Mutations in a minibinder against a Pectinatus PTS sugar transporter subunit IIA

The starting design was a 69-residue minibinder that rested two helices and their connecting loop against the IIA subunit of a PTS sugar transporter from Pectinatus. All structures and binding outcomes here were computed, and none was measured experimentally.

Target sequence: MIYKKNFTSSVNIFMGLKSVDKVTAITQAGRYLVDGGFVKFDYIDSMVQRENLRSTYIGKGIAISHGMPGSEVFVHKTGICILQFPEGVDYEREKAYLVIGLAINPNDNNIFFSKLSDISEDSMLLKKLFITNDKHFFYSMFGQNFREKMK

Starting binder sequence: LEKIKKLGEEDVKYRMKIMGKDAQSDSPIKLLKRIVKVYVNKEVKDPKDKEKMIKELNELIEKLNKEAQ

Computed backbone of the complex, before any changes:
């Protein structure tokens, strides 16, 4: 009780990724969610289906990739994977420099969207996040310590 | 136009379900309103239709946020 995460889930950041097509980027985000123990394999295809339904690009160089409604059954625990593509991934006429794989257990609290919203208000900060190779800086923006994630 | 609005409403409802529970500030609601703006700007061409649909979807967001309180 005394020590609890103020952040609702584990955040895993993968930086300096080479550009790939949109479906490959989403699939990789899903694989990181599987490897982290956050989701079943089935969630990956659901993420791709969700993008095909209507794009998960949310503007300002960011895409939030999650599954179709009802795919919550594939989620073991809340987890977030942030993939940084400094050269961008084509989302039709836009580019995503952050592709975020998102798995939410409805029983968990999370503050990720508050953090993301606050970060996205600062254009200069976002530009730094898109190209930085400083893992400590990147993790600090999401209320995380890099030391905690590398262990 | 009505199909675009219906899909937008469904998306708002789903995103509220997965993001709005921890909103002690208006930060997640601000993000959702920006997502709506991106969606409408992409799907709707006429400026008057864009403005009207953004307003209607933002009103839905506010209604759902109040109901979740």
């Amino acid at each position: 009780m005394i020590y609890k995460k103020n952040f609702t889930s584990s955040v895993n950041i993968f930086m300096g990724l080479k550009s790939v097509d949109k479906v490959t980027a989403i699939t990789q985000a899903g694989r990181y969610l599987v490897d982290g123990g956050f989701v079943k394999f089935d969630y990956i295809d659901s993420m791709v289906q969700r993008e095909n339904l209507r794009s998960t690009y949310i503007g300002k160089g960011i895409a939030i990739s999650h599954g179709m409604p009802g795919s919550e059954v594939f989620v073991h625990k809340t987890g977030i994977c942030i993939l940084q593509f400094p050269e961008g991934v084509d989302y039709e006429r836009e580019k995503a420099y952050l592709v975020i794989g998102l798995a939410i257990n409805p029983n968990d609290n999370n503050i990720f969207f508050s953090k993301l919203s606050d970060i996205s208000e600062d254009s200069m900060l976002l530009k730094k996040l898109f190209i930085t190779n400083d893992k400590h800086f990147f993790y600090s923006m999401f209320g995380q310590n890099f030391r905690e994630k590398m262990k | 136009l009505e199909k675009i609005k219906k899909l937008g409403e469904e998306d708002v409802k789903y995103r509220m379900k997965i993001m709005g529970k921890d909103a002690q500030s208006d930060s997640p609601i601000k993000l959702l309103k920006r997502i709506v703006k991106v969606y409408v700007n992409k799907e709707v061409k006429d400026p008057k239709d864009k403005e009207k649909m953004i307003k209607e979807l933002n009103e839905l967001i506010e209604k759902l946020n109040k109901e979740a309180q």

On binder helix 1, D11 formed salt bridges with target R50 and R54, and K17 with target E72. Binder M19, along with P28 and L31 of helix 2, gathered around target F113, while I35 and V38 covered target I58. Below, residues numbered up to 42 belong to the binder and those from 50 upward to the target. Each trial modified the baseline, the best design up to that point.

Trial 1 made V38->Y in helix 2, where valine packed against target I58. Predicted affinity was greatly reduced. The variant could not be placed reliably on the target, perhaps because a site fitted to valine had no room for an aromatic ring.

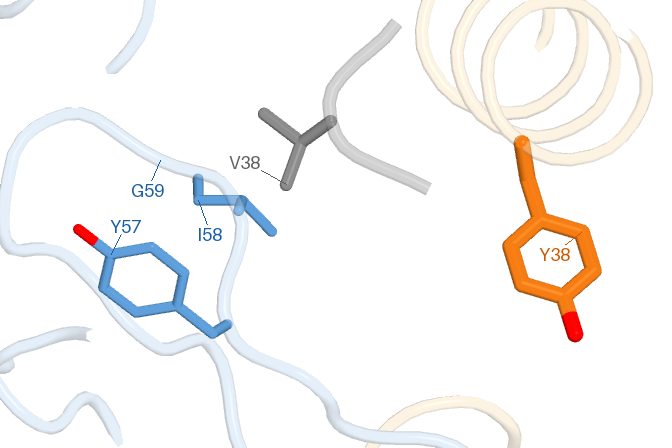
V38->Y overlaid on the earlier pose near target Y57, I58 and G59, with the old side chain gray, the new one orange and target residues blue. The close-ups each come from a single predicted structure, whose polar contacts are dashed; only those that persist from model to model count as bonds in the text.

Trial 2 combined Y14->H and I18->L in helix 1, where the old residues touched target H66 and I104, respectively. With both, affinity was expected to rise, and this design became the baseline. H14 lay against P69, and L18 reached H66 and F113 as well as I104. Leucine's branching may have suited this largely nonpolar patch, although the two contributions could not be separated.

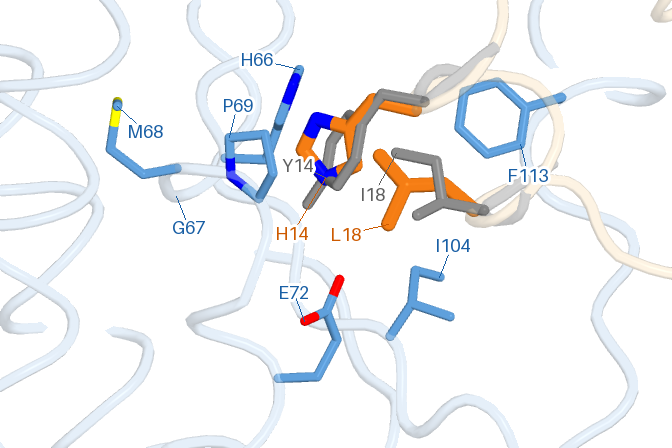
Y14->H and I18->L with target H66, P69, I104 and F113.

Trial 3 made R15->Y in helix 1, replacing an arginine close to the likewise positive target R50. The variant outperformed the baseline in prediction and replaced it. Y15 packed on H66 and F113, while binder L7 gained contact with R54 and L31 with F113. The mutation probably both relieved repulsion and added aromatic packing.

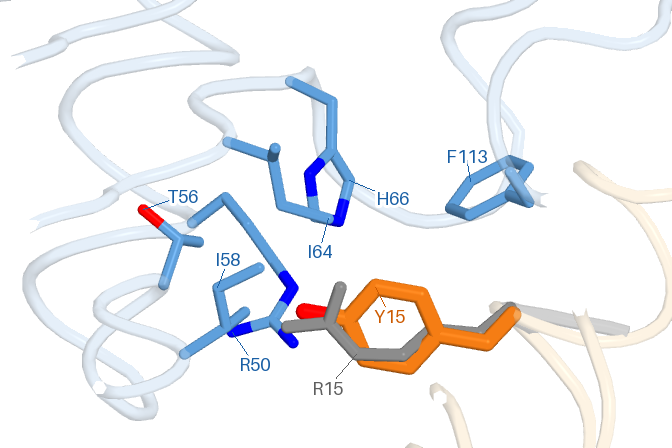
R15->Y with target R50, H66 and F113.

Trial 4 paired D11->G with L31->E. The aspartate had bridged target R50 and R54, and the leucine had packed on F113, L116 and S117. Together the mutations sharply lowered predicted affinity, leaving no dependable model of the complex. Losing the salt bridges or putting a charge into a hydrophobic patch could each have been responsible.

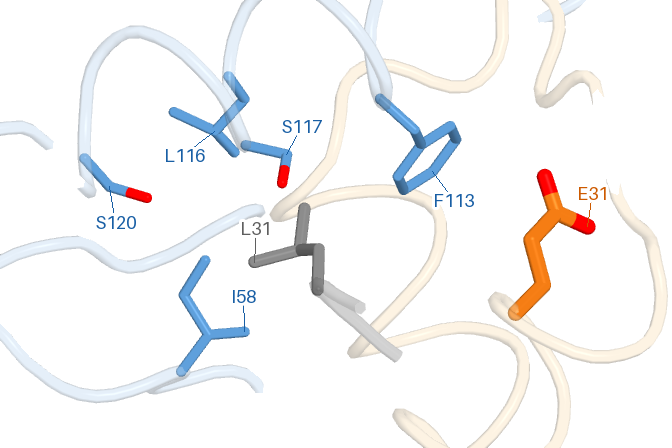
L31->E overlaid on the earlier pose near target F113, L116 and S117.

Trial 5 made L31->F at that same patch of target F113, L116 and S117. Modelled affinity fell. F31 kept those partners and added I58 and I64, so the contacts did not explain the decline. The rigid ring may have fitted less comfortably than leucine.

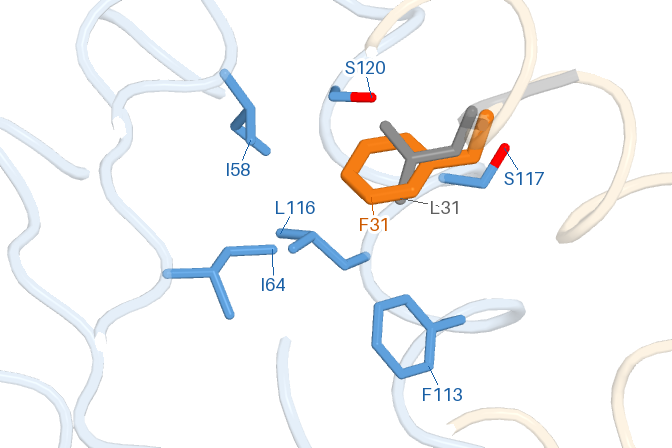
L31->F with target I58, I64, F113 and L116.

Trial 6 combined E10->M, at a helix 1 residue grazing target R54, with P28->M, at a helix 2 residue packed on F113 and S114. Predicted affinity was essentially unchanged, and neither was kept. M10 found no stable partner, and M28 retained proline's contacts. Binder R34 gained a hydrogen bond to the I58 backbone, possibly offsetting packing lost by Y15 and D22.

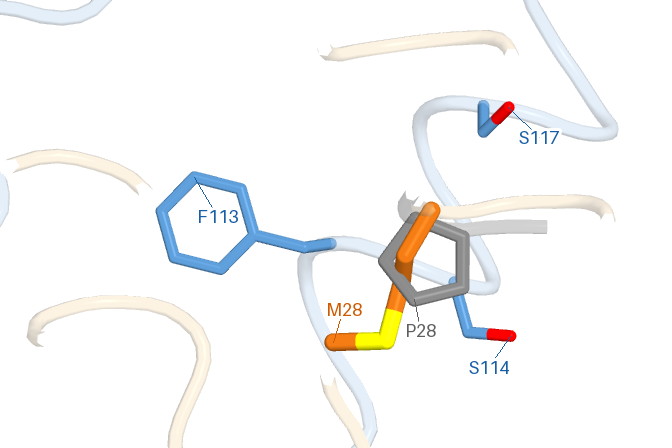
P28->M with target F113, S114 and S117.

Trial 7 joined L18->F to L31->F. Both leucines touched target F113, and L18 also met H66 and I104 and made a backbone hydrogen bond to N110. Affinity was predicted to fall steeply. F18 reached L102 but lost H66 and N110, F31 added I58, and binder D22 and S25 lost hydrogen bonds to S114. The drop exceeded that for L31->F alone, suggesting that a ring at position 18 added further crowding.

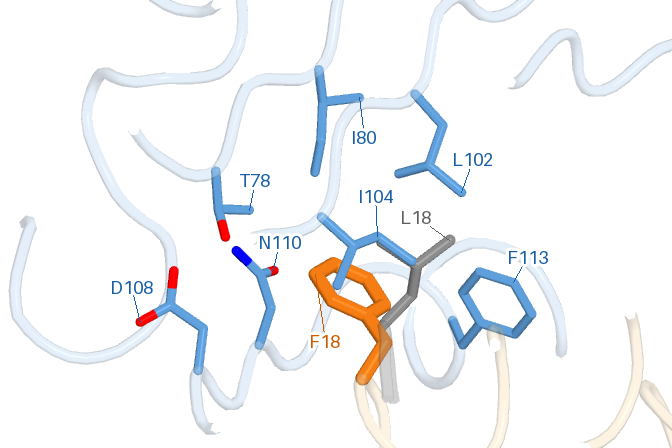
L18->F with target L102, I104, N110 and F113, with the old binder laid onto the new pose.

Trial 8 made D11->S and H14->N, altering the partners of target R50 and R54 and of P69, respectively. The variant was predicted to underperform the baseline by a wide margin, and its placement was uncertain. As in trial 4, the negative charge at position 11 had gone, a plausible shared cause, although it was never removed on its own.

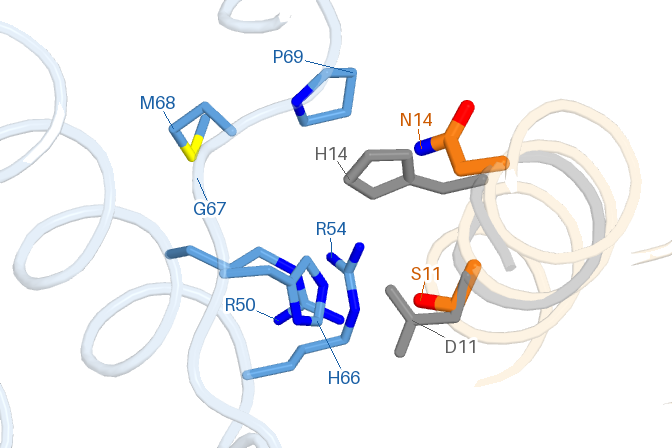
D11->S and H14->N overlaid on the earlier pose near target R50, R54 and P69.

Trial 9 made Y15->D, replacing the ring that packed on target H66 and F113. This greatly lowered computed affinity. D15 only brushed H66, and binder S25 lost its hydrogen bond to S114. Since both arginine and aspartate trailed tyrosine, the position probably needed packing more than a charge complementary to R50.

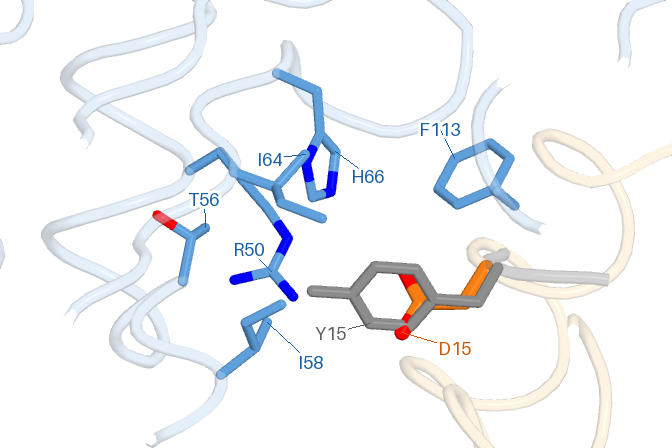
Y15->D with target R50, H66 and F113.

Trial 10 combined L7->I, in helix 1 against target R54, with K30->L, in helix 2 at a salt bridge to E121. Predicted affinity fell. I7 still packed on R54, whereas L30 merely skimmed S117. The lost lysine bridge was a plausible cause, even though binder R34 took up E121 and S27 gained a hydrogen bond to S117.

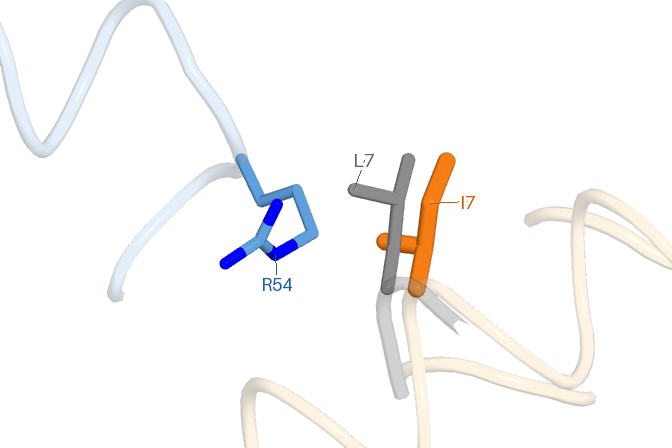
L7->I with target R54.

Trial 11 made L18->N and M19->T at the end of helix 1, where both residues packed on target F113 and L18 also on H66 and I104. Computed affinity was much reduced, and no credible bound arrangement emerged. The smaller, polar side chains presumably covered this hydrophobic surface poorly.

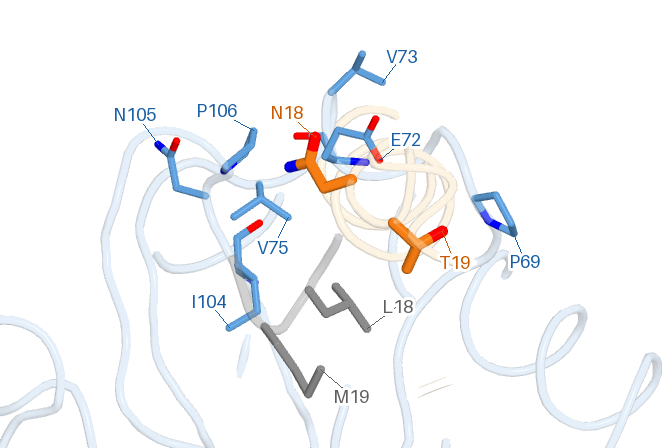
L18->N and M19->T overlaid on the earlier pose near target P69, V73 and I104.

Trial 12 made K42->R in helix 2, where lysine formed a salt bridge with target E92. Affinity was expected to hold steady, so the baseline stood. R42 gave up the bridge and lightly touched R54, S55 and Y57, suggesting that this ion pair contributed little.

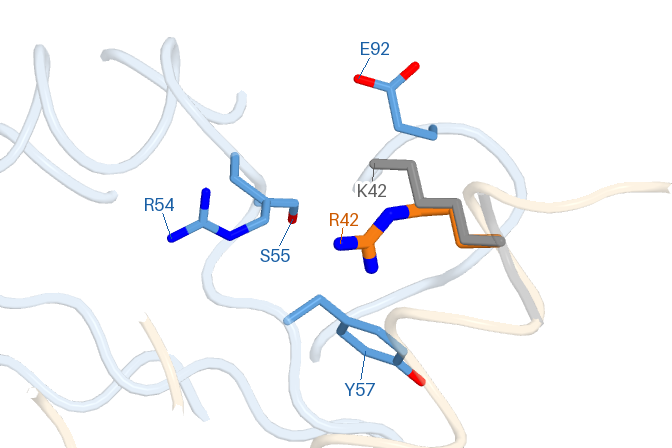
K42->R with target R54, S55, Y57 and E92.

Trial 13 paired H14->Q with R34->Q. Histidine had packed on target P69, while arginine, in helix 2, had hydrogen-bonded to S120 and lain against the positive K60. The variant performed like the baseline in prediction and was set aside. Q14 kept P69 and added hydrogen bonds to R50 and the G67 backbone, whereas Q34 made only glancing contacts. Relief from repulsion may have balanced the lost S120 bond.

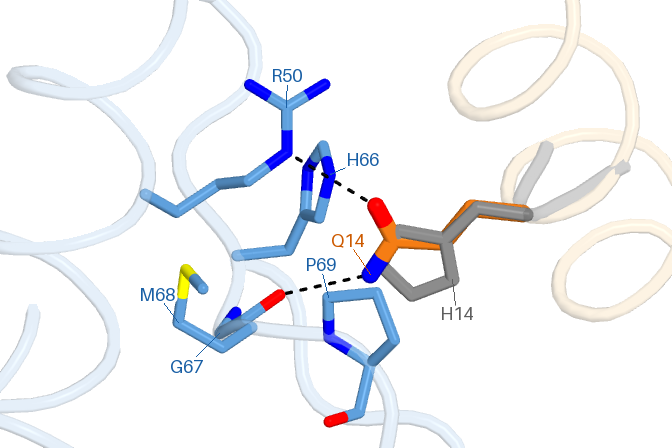
H14->Q with target R50, G67 and P69.

Trial 14 combined E10->D, at the edge of target R54, with H14->Q, beside P69. The pair left predicted affinity at about the baseline level and was not retained. D10 remained peripheral, while Q14 formed the same hydrogen bonds and also packed on H66. Those bonds may have done little more than replace bonds to water.

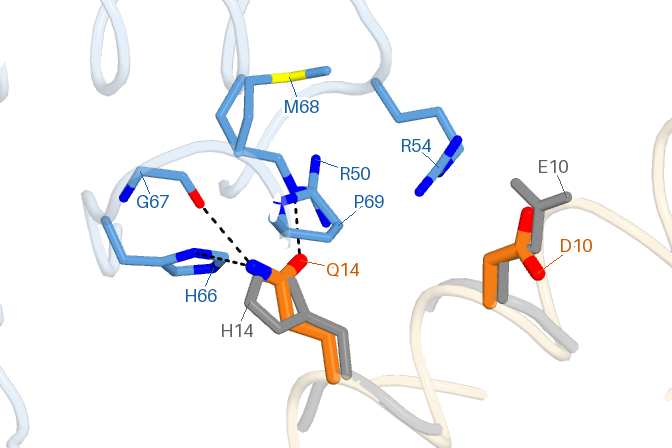
E10->D and H14->Q with target R50, R54, G67 and P69.

Trial 15 made L7->E, against target R54, together with K42->R, at the bridge to E92. Modelled affinity rose, and both were carried forward. E7 packed on R54, and R42 only brushed S55 and Y57. Binder R34 gained a bridge to E121, while Y15 lost F113 and L18 lost its bond to N110. Because K42->R alone had been neutral, E7 was the likelier contributor, perhaps through attraction to R54, although this model showed no salt bridge between them.

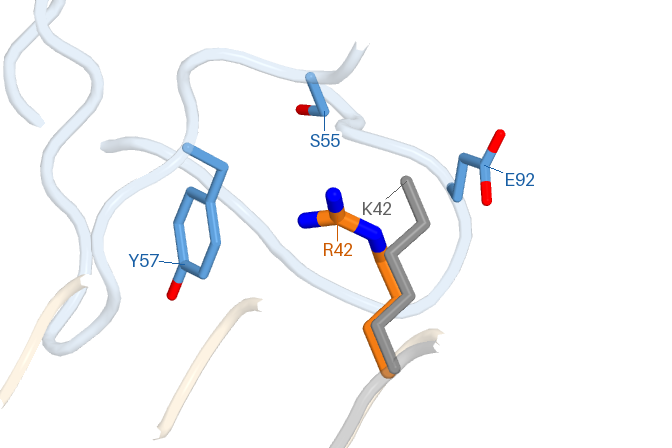
K42->R with target S55, Y57 and E92.

Trial 16 made P28->A near the start of helix 2, against target F113 and S114. Predicted affinity improved, giving a new baseline. A28 kept both partners, Y15 and L18 regained their lost contacts, and binder D22 packed on S114, although R34 released E121. Methionine had brought no gain here in trial 6, so alanine's small size may have let its neighbors settle.

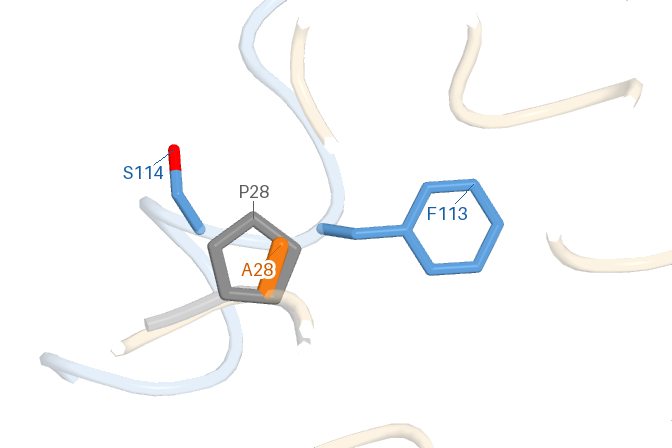
P28->A with target F113 and S114.

Trial 17 made E7->D, shortening a side chain that by now both packed on target R54 and formed a salt bridge with it. Affinity was expected to remain about the same, and glutamate was kept. D7 preserved both interactions, suggesting that charge mattered more than length.

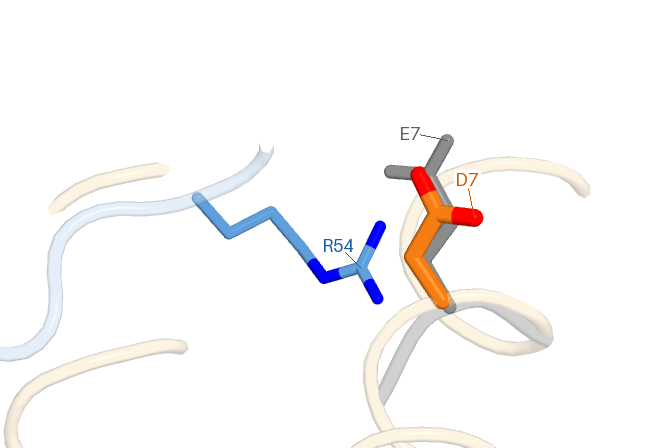
E7->D with target R54.

Trial 18 made R34->I, removing the arginine that lay against target K60 and hydrogen-bonded to S120. The variant was predicted to match the baseline and was not adopted. I34 had only slight contact with I58 and K60. As with glutamine, losing a hydrogen bond and a repulsion together may have cancelled out.

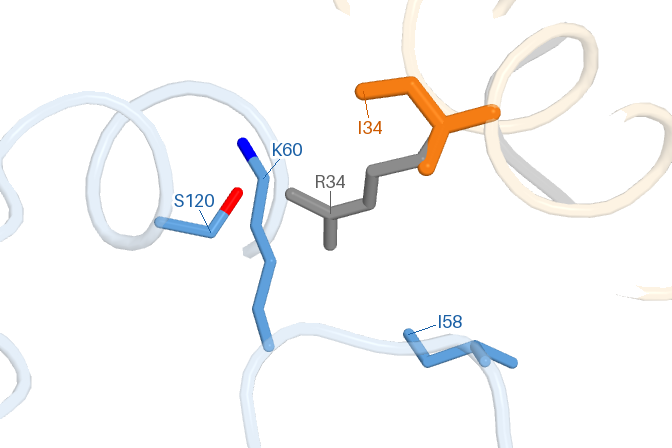
R34->I with target I58, K60 and S120.

Trial 19 made H14->Q alone, where histidine packed on target P69. Computed affinity stayed near the baseline, and histidine remained. Q14 again bonded to R50 and the G67 backbone, and Y15 gained a hydrogen bond to H66, but E7 lost its bridge to R54. The added polar contacts apparently brought no net benefit.

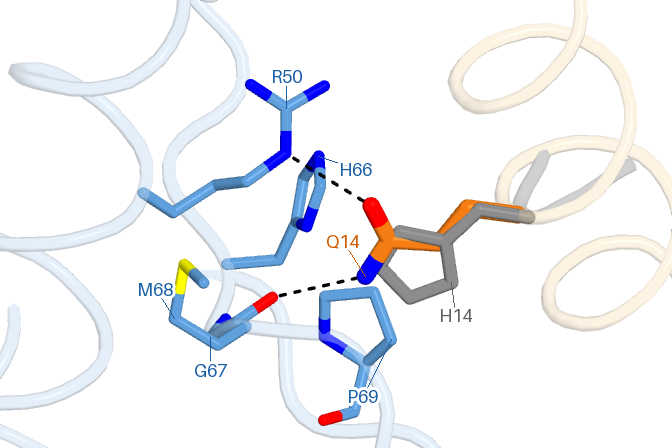
H14->Q with target R50, H66, G67 and P69.

The best design was that of trial 16, carrying L7->E, Y14->H, R15->Y, I18->L, P28->A and K42->R. It was predicted to bind far better than the starting design, with a confidently modelled interface.

Final binder sequence: LEKIKKEGEEDVKHYMKLMGKDAQSDSAIKLLKRIVKVYVNREVKDPKDKEKMIKELNELIEKLNKEAQ

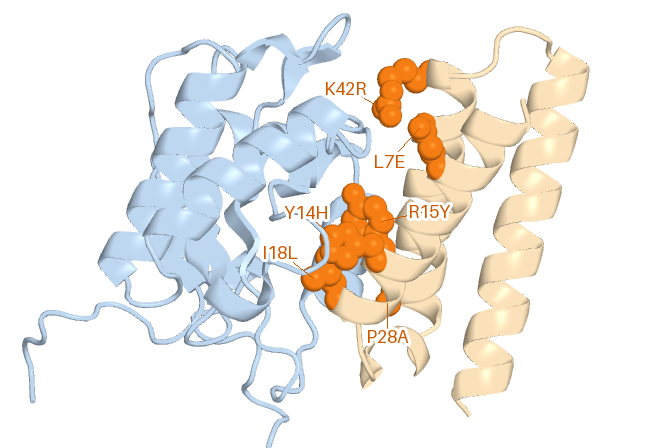
The final complex, with the target pale blue, the binder pale orange and side chains that differ from the start as orange spheres.

Overall, the predictions favored a closely fitted hydrophobic center around target F113, H66 and I104, with tyrosine at binder position 15, leucines at 18 and 31, methionine retained at 19 and a small alanine at 28. At the margins they favored acidic residues at 7 and 11, facing target R54 and R50, and probably lysine at 30 opposite E121. Position 14 accepted histidine or glutamine, and positions 10, 34 and 42 tolerated the substitutions tried. The predictions argued against aromatic rings at 18, 31 and 38 and either charge at 15 and, on the evidence of paired mutations only, against polar replacements at 18, 19 and 31 or loss of the aspartate at 11.